Researcher: The surface in question is a patch of strands and neighbouring loops on a hypervirulence associated TUDOR domain-containing protein from Dikarya. The binder is a nanobody, numbered sequentially along its chain.

The target sequence: MCDNKVTDKHENVINPGDYVGTKIRGGMHEGHVEEIIMDQKRAEEVAVKNPPKVRFKNKNGKMVAHNPSTLEINDTQ

The starting nanobody: EVQLLESGGGEVQPGGSLRLSCAASGFNFDGAILHWYRQAPGKQREWVSTILRDGTAFYAESVKGRFTISRDNAKNTLYLQMSSLRAEDTAVYYCARRNKDLFNPPVWGQGTLVTVKP

Predicted complex (target, then binder):
């Protein structure tokens, strides 16, 4: 019925595989979206609070999760 | 000029299979992230699948386990292998390359129609 659509800070739809980024204290988290977490059951499985969240691996290899509205898509080429 | 041309659509019975192709030109295919979308009559265009430069693939929940995205960088061609097709898969399928620039729309092909009939 309804797709699990979330949008970045510019209202672009975010999909798995998109390259996203957000500024953090002391740098930036950025990477390819691996999962969009919409429901509480899945959030608990991956130790993420307050869905929806966008989960991706940062450049240092650590998994991070951010609110969709804090992200900016940069899916060039 | 970026061009995308979908092909391989047609009629199939439930449970059947089809393989879609997308011939691409006008950009660095090897460096691109590529997508499949679909749009059924009267519905919003919906994301189906994405493939990264290294072949890592992502799928909408509604098609996981039934569809496989792949790419052939030597032929500049994106594929979608569809199996176990259902009536709800009936749609025009588009390949796409998203643009990072908010003011430029994604580049779409004309689409290829897939019809699943009983």
């Amino acid at each position: 019925m309804c797709d699990n659509k979330v949008t970045d800070k510019h209202e672009n739809v975010i999909n798995p595989g998109d390259y996203v980024g957000t500024k953090i204290r002391g740098g930036m988290h950025e990477g390819h979206v691996e999962e969009i977490i919409m429901d509480q059951k899945r959030a608990e499985e991956v130790a993420v609070k307050n869905p929806p969240k966008v989960r991706f691996k940062n450049k240092n290899g650590k998994m991070v999760a951010h609110n969709p509205s804090t992200l900016e898509i940069n899916d060039t080429q | 000029e970026v061009q995308l041309l979908e092909s391989g659509g047609g009629e199939v019975q439930p449970g059947g299979s089809l393989r879609l192709s997308c011939a691409a030109s006008g950009f660095n295919f090897d460096g691109a992230i590529l997508h499949w979308y679909r749009q059924a009559p009267g519905k919003q265009r919906e994301w189906v699948s994405t493939i990264l430069r290294d072949g890592t693939a992502f799928y909408a929940e509604s098609v996981k386990g039934r569809f496989t995205i792949s790419r052939d960088n030597a032929k500049n061609t994106l594929y979608l292998q569809m199996s176990s097709l259902r009536a709800e898969d009936t749609a025009v399928y588009y390949c796409a390359r998203r643009n990072k620039d908010l003011f430029n729309p994604p580049v779409w092909g004309q689409g290829t129609l897939v019809t699943v009939k009983p």

What does this surface offer?

Modeller: The target's strands contribute Gly17, Asp18 and His32 to Glu34. Its loops add Lys5, His10 to Val13, Asn15, Pro16 and Ile73 to Gln77. All structures and outcomes here come from a model that predicts complexes and scores their interfaces, with no confirmation by experiment.

Researcher: What does isoleucine in place of Phe58 do in the binder's CDR2 loop?

Modeller: It underperforms the starting design in silico, so the start remains the current lead. A flat aromatic ring gives way to a smaller, branched side chain, but neither design is placed reliably on the target, so no contact explains the loss.

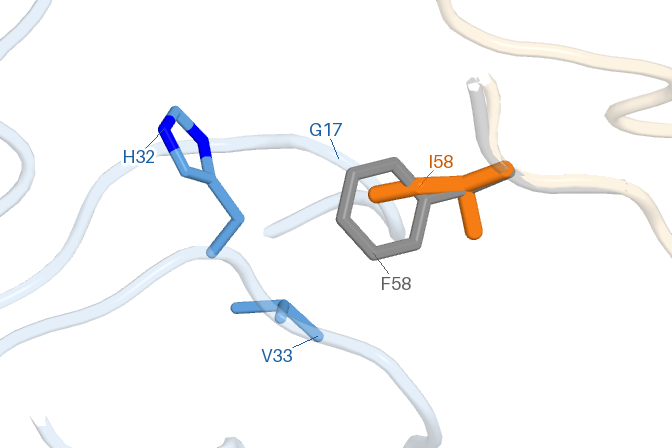
Isoleucine (orange) in place of Phe58 (gray), with target Gly17, His32 and Val33 (blue) and the old binder overlaid on the new pose. Here and below, any dashes link polar atoms that lie close in one sampled model; only those that persist from model to model count as bonds in the text.

Researcher: And lysine in place of Arg97, in CDR3?

Modeller: Predicted affinity is essentially unchanged, and the substitution is not kept. Both side chains are positive, which may explain the tie, though the binding geometry is uncertain for both.

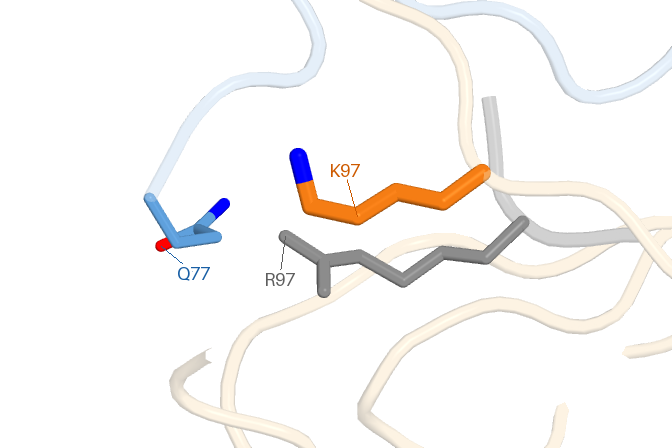
Lysine in place of Arg97, with target Gln77.

Researcher: How does tyrosine in place of Gly31 fare in CDR1?

Modeller: This mutant is inferior by the score. A bulky ring replaces the most flexible residue and might restrict the loop, but there is no dependable complex to check that against.

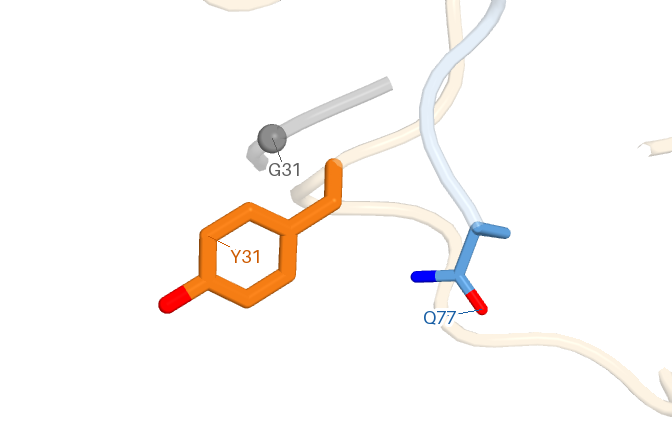
Tyrosine in place of Gly31, with target Gln77.

Researcher: What about arginine in place of Ile33, in the same loop?

Modeller: Predicted affinity falls. The position may prefer a compact hydrophobic group to a long charged one, although the contacts are unresolved before and after.

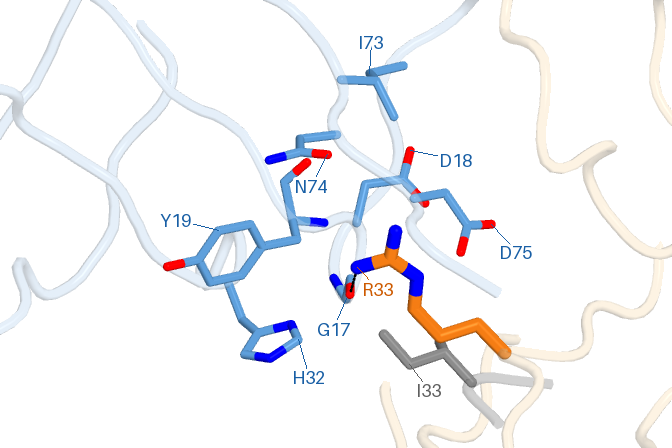
Arginine in place of Ile33, with target residues including Asp18, His32 and Asp75.

Researcher: In CDR2, what comes of phenylalanine in place of Thr50?

Modeller: It is predicted to bind worse. The substitution removes a hydroxyl and adds bulk, and without a trustworthy pose those effects cannot be separated.

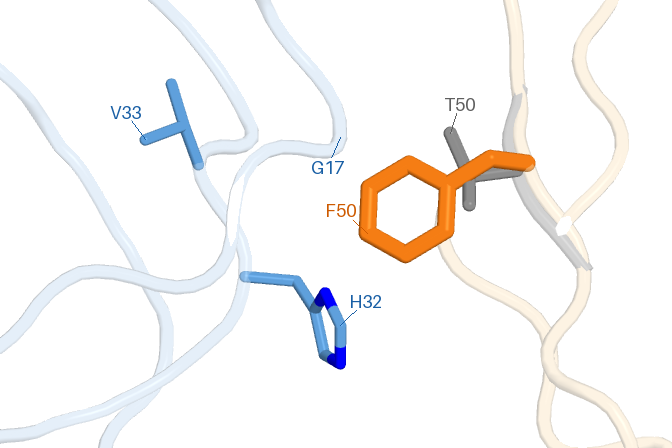
Phenylalanine in place of Thr50, with target Gly17, His32 and Val33 and the old binder overlaid on the new pose.

Researcher: And asparagine in place of Lys100, in CDR3?

Modeller: That underperforms the current lead in silico. The side chain becomes shorter and loses its charge, but what either residue touches is unclear.

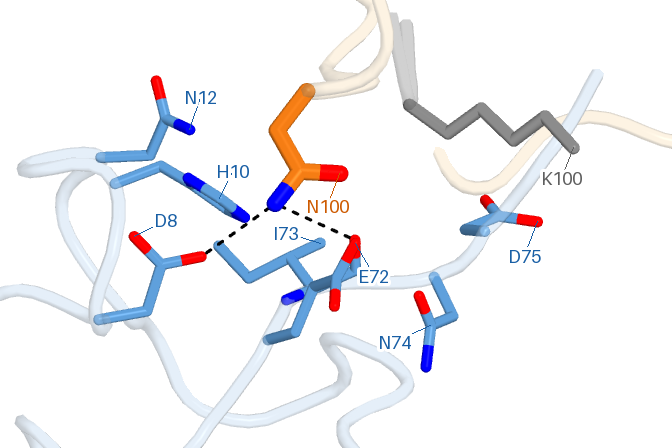
Asparagine in place of Lys100, with target residues including Asn12, Glu72 and Asp75.

Researcher: What about asparagine in place of Arg53, in CDR2?

Modeller: Predicted affinity drops. Losing a positive charge could weaken attraction to an acidic target, though neither model is firm enough to identify a partner.

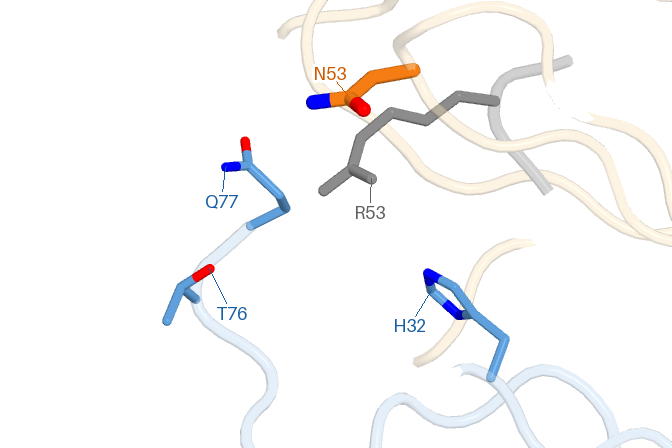
Asparagine in place of Arg53, with target His32, Thr76 and Gln77.

Researcher: How does aspartate in place of Leu102 do in CDR3?

Modeller: By the score, it is inferior. A hydrophobic side chain becomes a carboxylate, which the target's acids might repel. With the docking unsettled, that is conjecture.

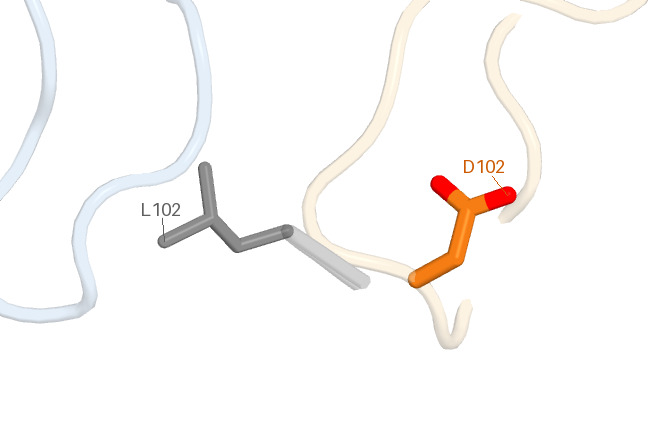
Aspartate in place of Leu102, with the old binder overlaid on the new pose and no target residue near enough to draw.

Researcher: Back in CDR2, what does arginine in place of Phe58 give?

Modeller: A mutant predicted to bind worse, again without a reliable placement. Since isoleucine and arginine both fall short here, the aromatic ring itself may matter.

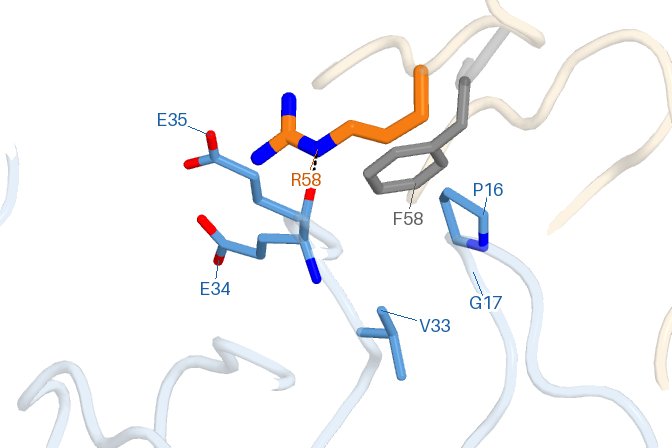
Arginine in place of Phe58, with target residues including Pro16, Gly17 and Glu34.

Researcher: And isoleucine in place of Arg97, at the base of CDR3?

Modeller: It underperforms in silico. No contacts can be assigned, but the contrast with lysine suggests that this position prefers a long, positive side chain.

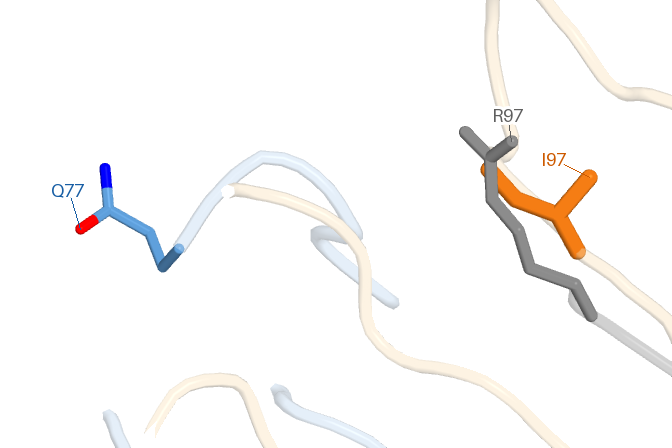
Isoleucine in place of Arg97, with target Gln77.

Researcher: What happens with glutamine in place of Lys100?

Modeller: Predicted affinity falls, and the pose stays uncertain. Neutral amides of both lengths fare worse than lysine at this CDR3 position, which hints at a role for its charge or reach.

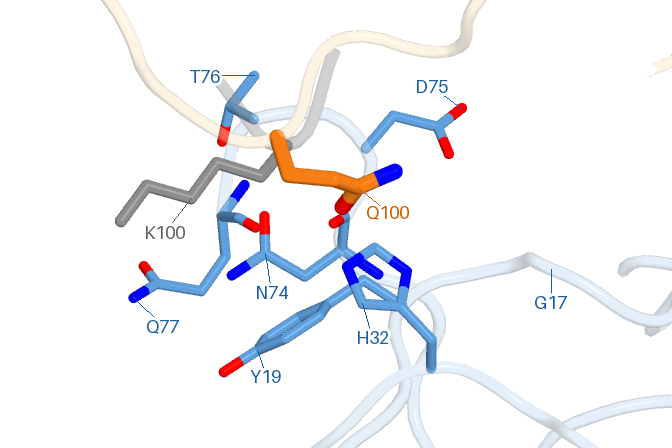
Glutamine in place of Lys100, with target residues including Asp75, Thr76 and Gln77 and the old binder overlaid on the new pose.

Researcher: And tryptophan in place of Arg98, also in CDR3?

Modeller: It is inferior by the score, so the start is still the current lead. A flexible cation becomes a rigid, neutral ring system, but the models are too uncertain to show what is lost.

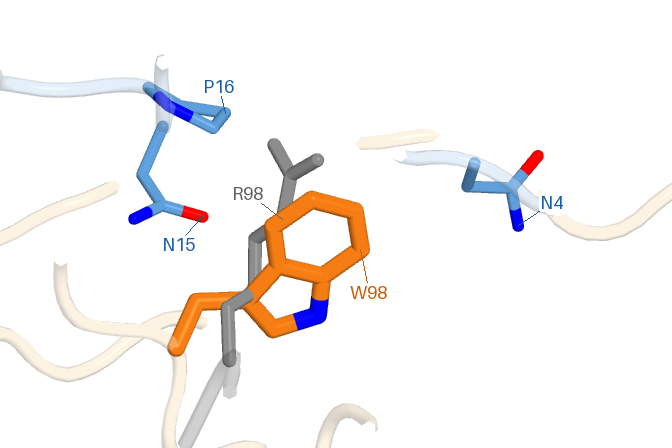
Tryptophan in place of Arg98, with target Asn4, Asn15 and Pro16 and the old binder overlaid on the new pose.

Researcher: What does arginine in place of His35 do, at the end of CDR1?

Modeller: Predicted affinity rises, and this mutant becomes the current lead. With histidine the binder has no settled position, whereas Arg35 forms salt bridges with target Asp18 and Asp75. Arginine is longer and more consistently charged, so it plausibly reaches these carboxylates and anchors the complex.

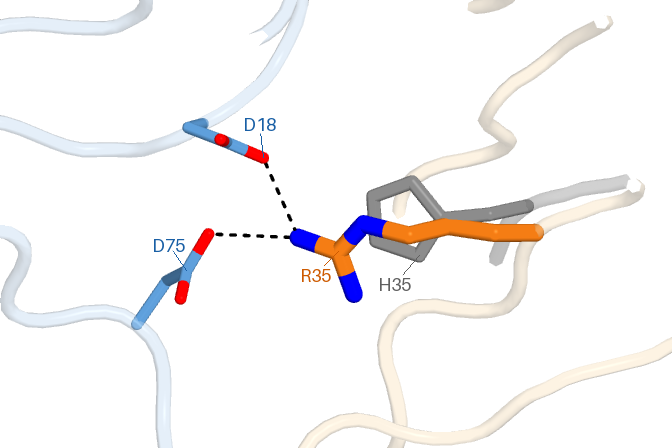
Arginine in place of His35, with target Asp18 and Asp75.

Researcher: On that background, what about arginine in place of Pro105, in CDR3?

Modeller: It outperforms the current lead in silico and is carried forward. Proline has no consistent contact with the target, and arginine only grazes target His10 and Asn12. Elsewhere, the binder's framework Arg45 gains a backbone hydrogen bond to target Lys5, while binder Thr50 now hydrogen bonds to the backbone of target Pro16 and rests against Gly17. The benefit may therefore come from how the whole binder settles.

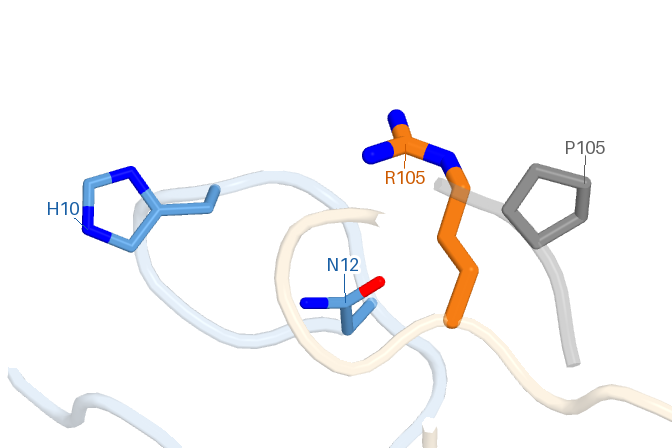
Arginine in place of Pro105, with target His10 and Asn12.

Researcher: How does phenylalanine in place of Leu52 fare in CDR2?

Modeller: It is predicted to bind far worse, so leucine stays. Leu52 lies against target Gly17 and His32, and with phenylalanine the binder no longer docks convincingly. Glycine lets a partner come close to the strand's backbone, and the larger ring probably cannot fit the same space.

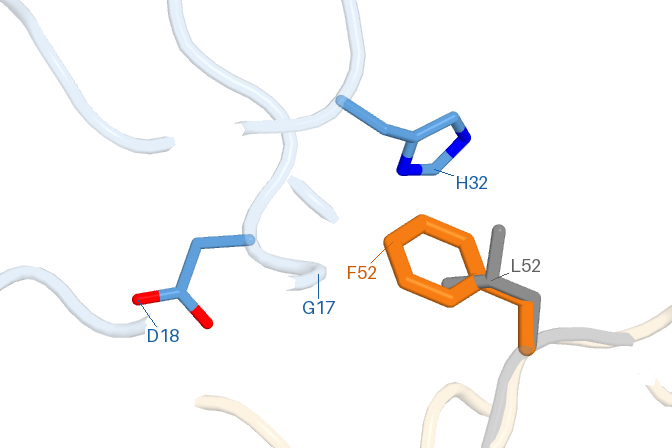
Phenylalanine in place of Leu52, with target Gly17, Asp18 and His32 and the mutant overlaid on the earlier design's pose.

Researcher: And glycine in place of Phe103, in CDR3?

Modeller: This mutant is superior by the score and becomes the current lead. Either residue hydrogen bonds to target Asn12 through its own backbone, so the contacts do not explain the gain. Perhaps glycine lets the loop relax while shedding a ring that the interface does not use.

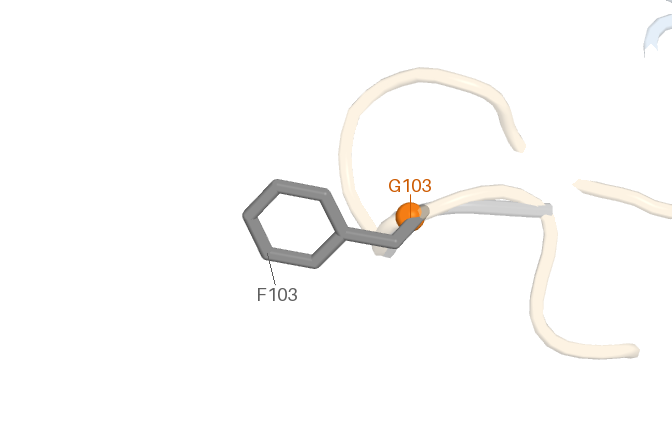
Glycine in place of Phe103, with no target residue near enough to draw.

Researcher: What comes of tyrosine in place of Arg98?

Modeller: Predicted affinity falls sharply, and arginine is retained. In the current lead, this CDR3 residue forms salt bridges with target Asp18 and Asp75, hydrogen bonds to the backbone of Val13, and presses against Ile73 and Asp75. Tyrosine keeps only the packing against Asp75. The hydrogen bonds from binder Arg45, Thr50 and Gly103 to target Lys5, Pro16 and Asn12, respectively, also disappear. A neutral ring cannot pair with the acids as arginine does, and that loss seems to loosen the wider interface.

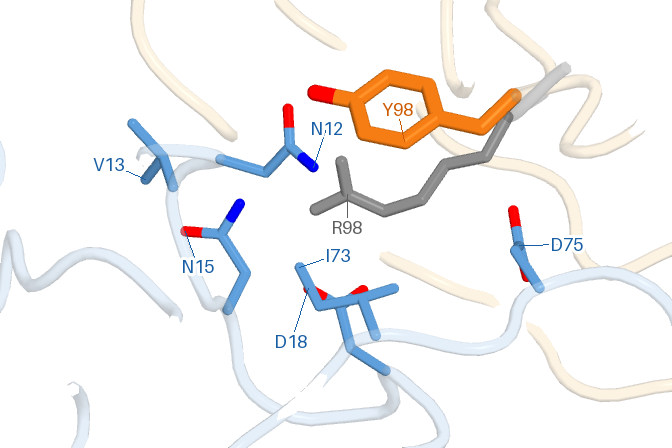
Tyrosine in place of Arg98, with target residues including Val13, Asp18, Ile73 and Asp75.

Researcher: Which design is best overall?

Modeller: The one with arginine in place of His35, arginine in place of Pro105 and glycine in place of Phe103. It is predicted to bind far better than the start, and its interface is modelled with confidence.

Its sequence: EVQLLESGGGEVQPGGSLRLSCAASGFNFDGAILRWYRQAPGKQREWVSTILRDGTAFYAESVKGRFTISRDNAKNTLYLQMSSLRAEDTAVYYCARRNKDLGNRPVWGQGTLVTVKP

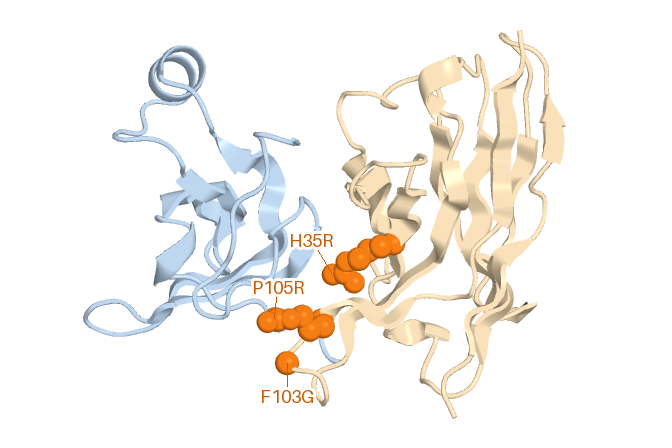
The whole final complex, with the target pale blue, the binder pale orange and the substitutions Arg35, Gly103 and Arg105 as orange spheres.

Researcher: So what does this target want from a binder?

Modeller: Above all, the predictions favor arginines at binder positions 35 and 98, both paired with target Asp18 and Asp75. Beside them, binder Ile33 lies against target Asp75, and binder Lys100 against target Thr76.

They also favor a close fit over target Asn15, Pro16, Gly17 and His32. The binder covers that patch with aromatic Trp47 and Phe58, aliphatic Leu52 and the small, hydrogen-bonding Thr50.

Polar contacts complete the site. The binder's framework Gln44 and Arg45 hydrogen bond to target Lys5, and its Asn104 to the backbone of target Ile73. Binder position 103 reaches target Asn12 without needing a side chain, and in the final model binder Arg105 hydrogen bonds to target Asn12 and the backbone of His10.

The predictions disfavor the aromatic substitutions tried at binder positions 31, 50, 52 and 98, losing the ring at 58, an acid at 102, and neutral replacements at 53, 97 and 100. Many of those comparisons rest on uncertain poses, so the clearest warnings concern Leu52 and Arg98. Positive charge alone is not enough, since arginine at 33 or 58 underperforms in silico. It is favored most clearly where it can reach the target's paired aspartates.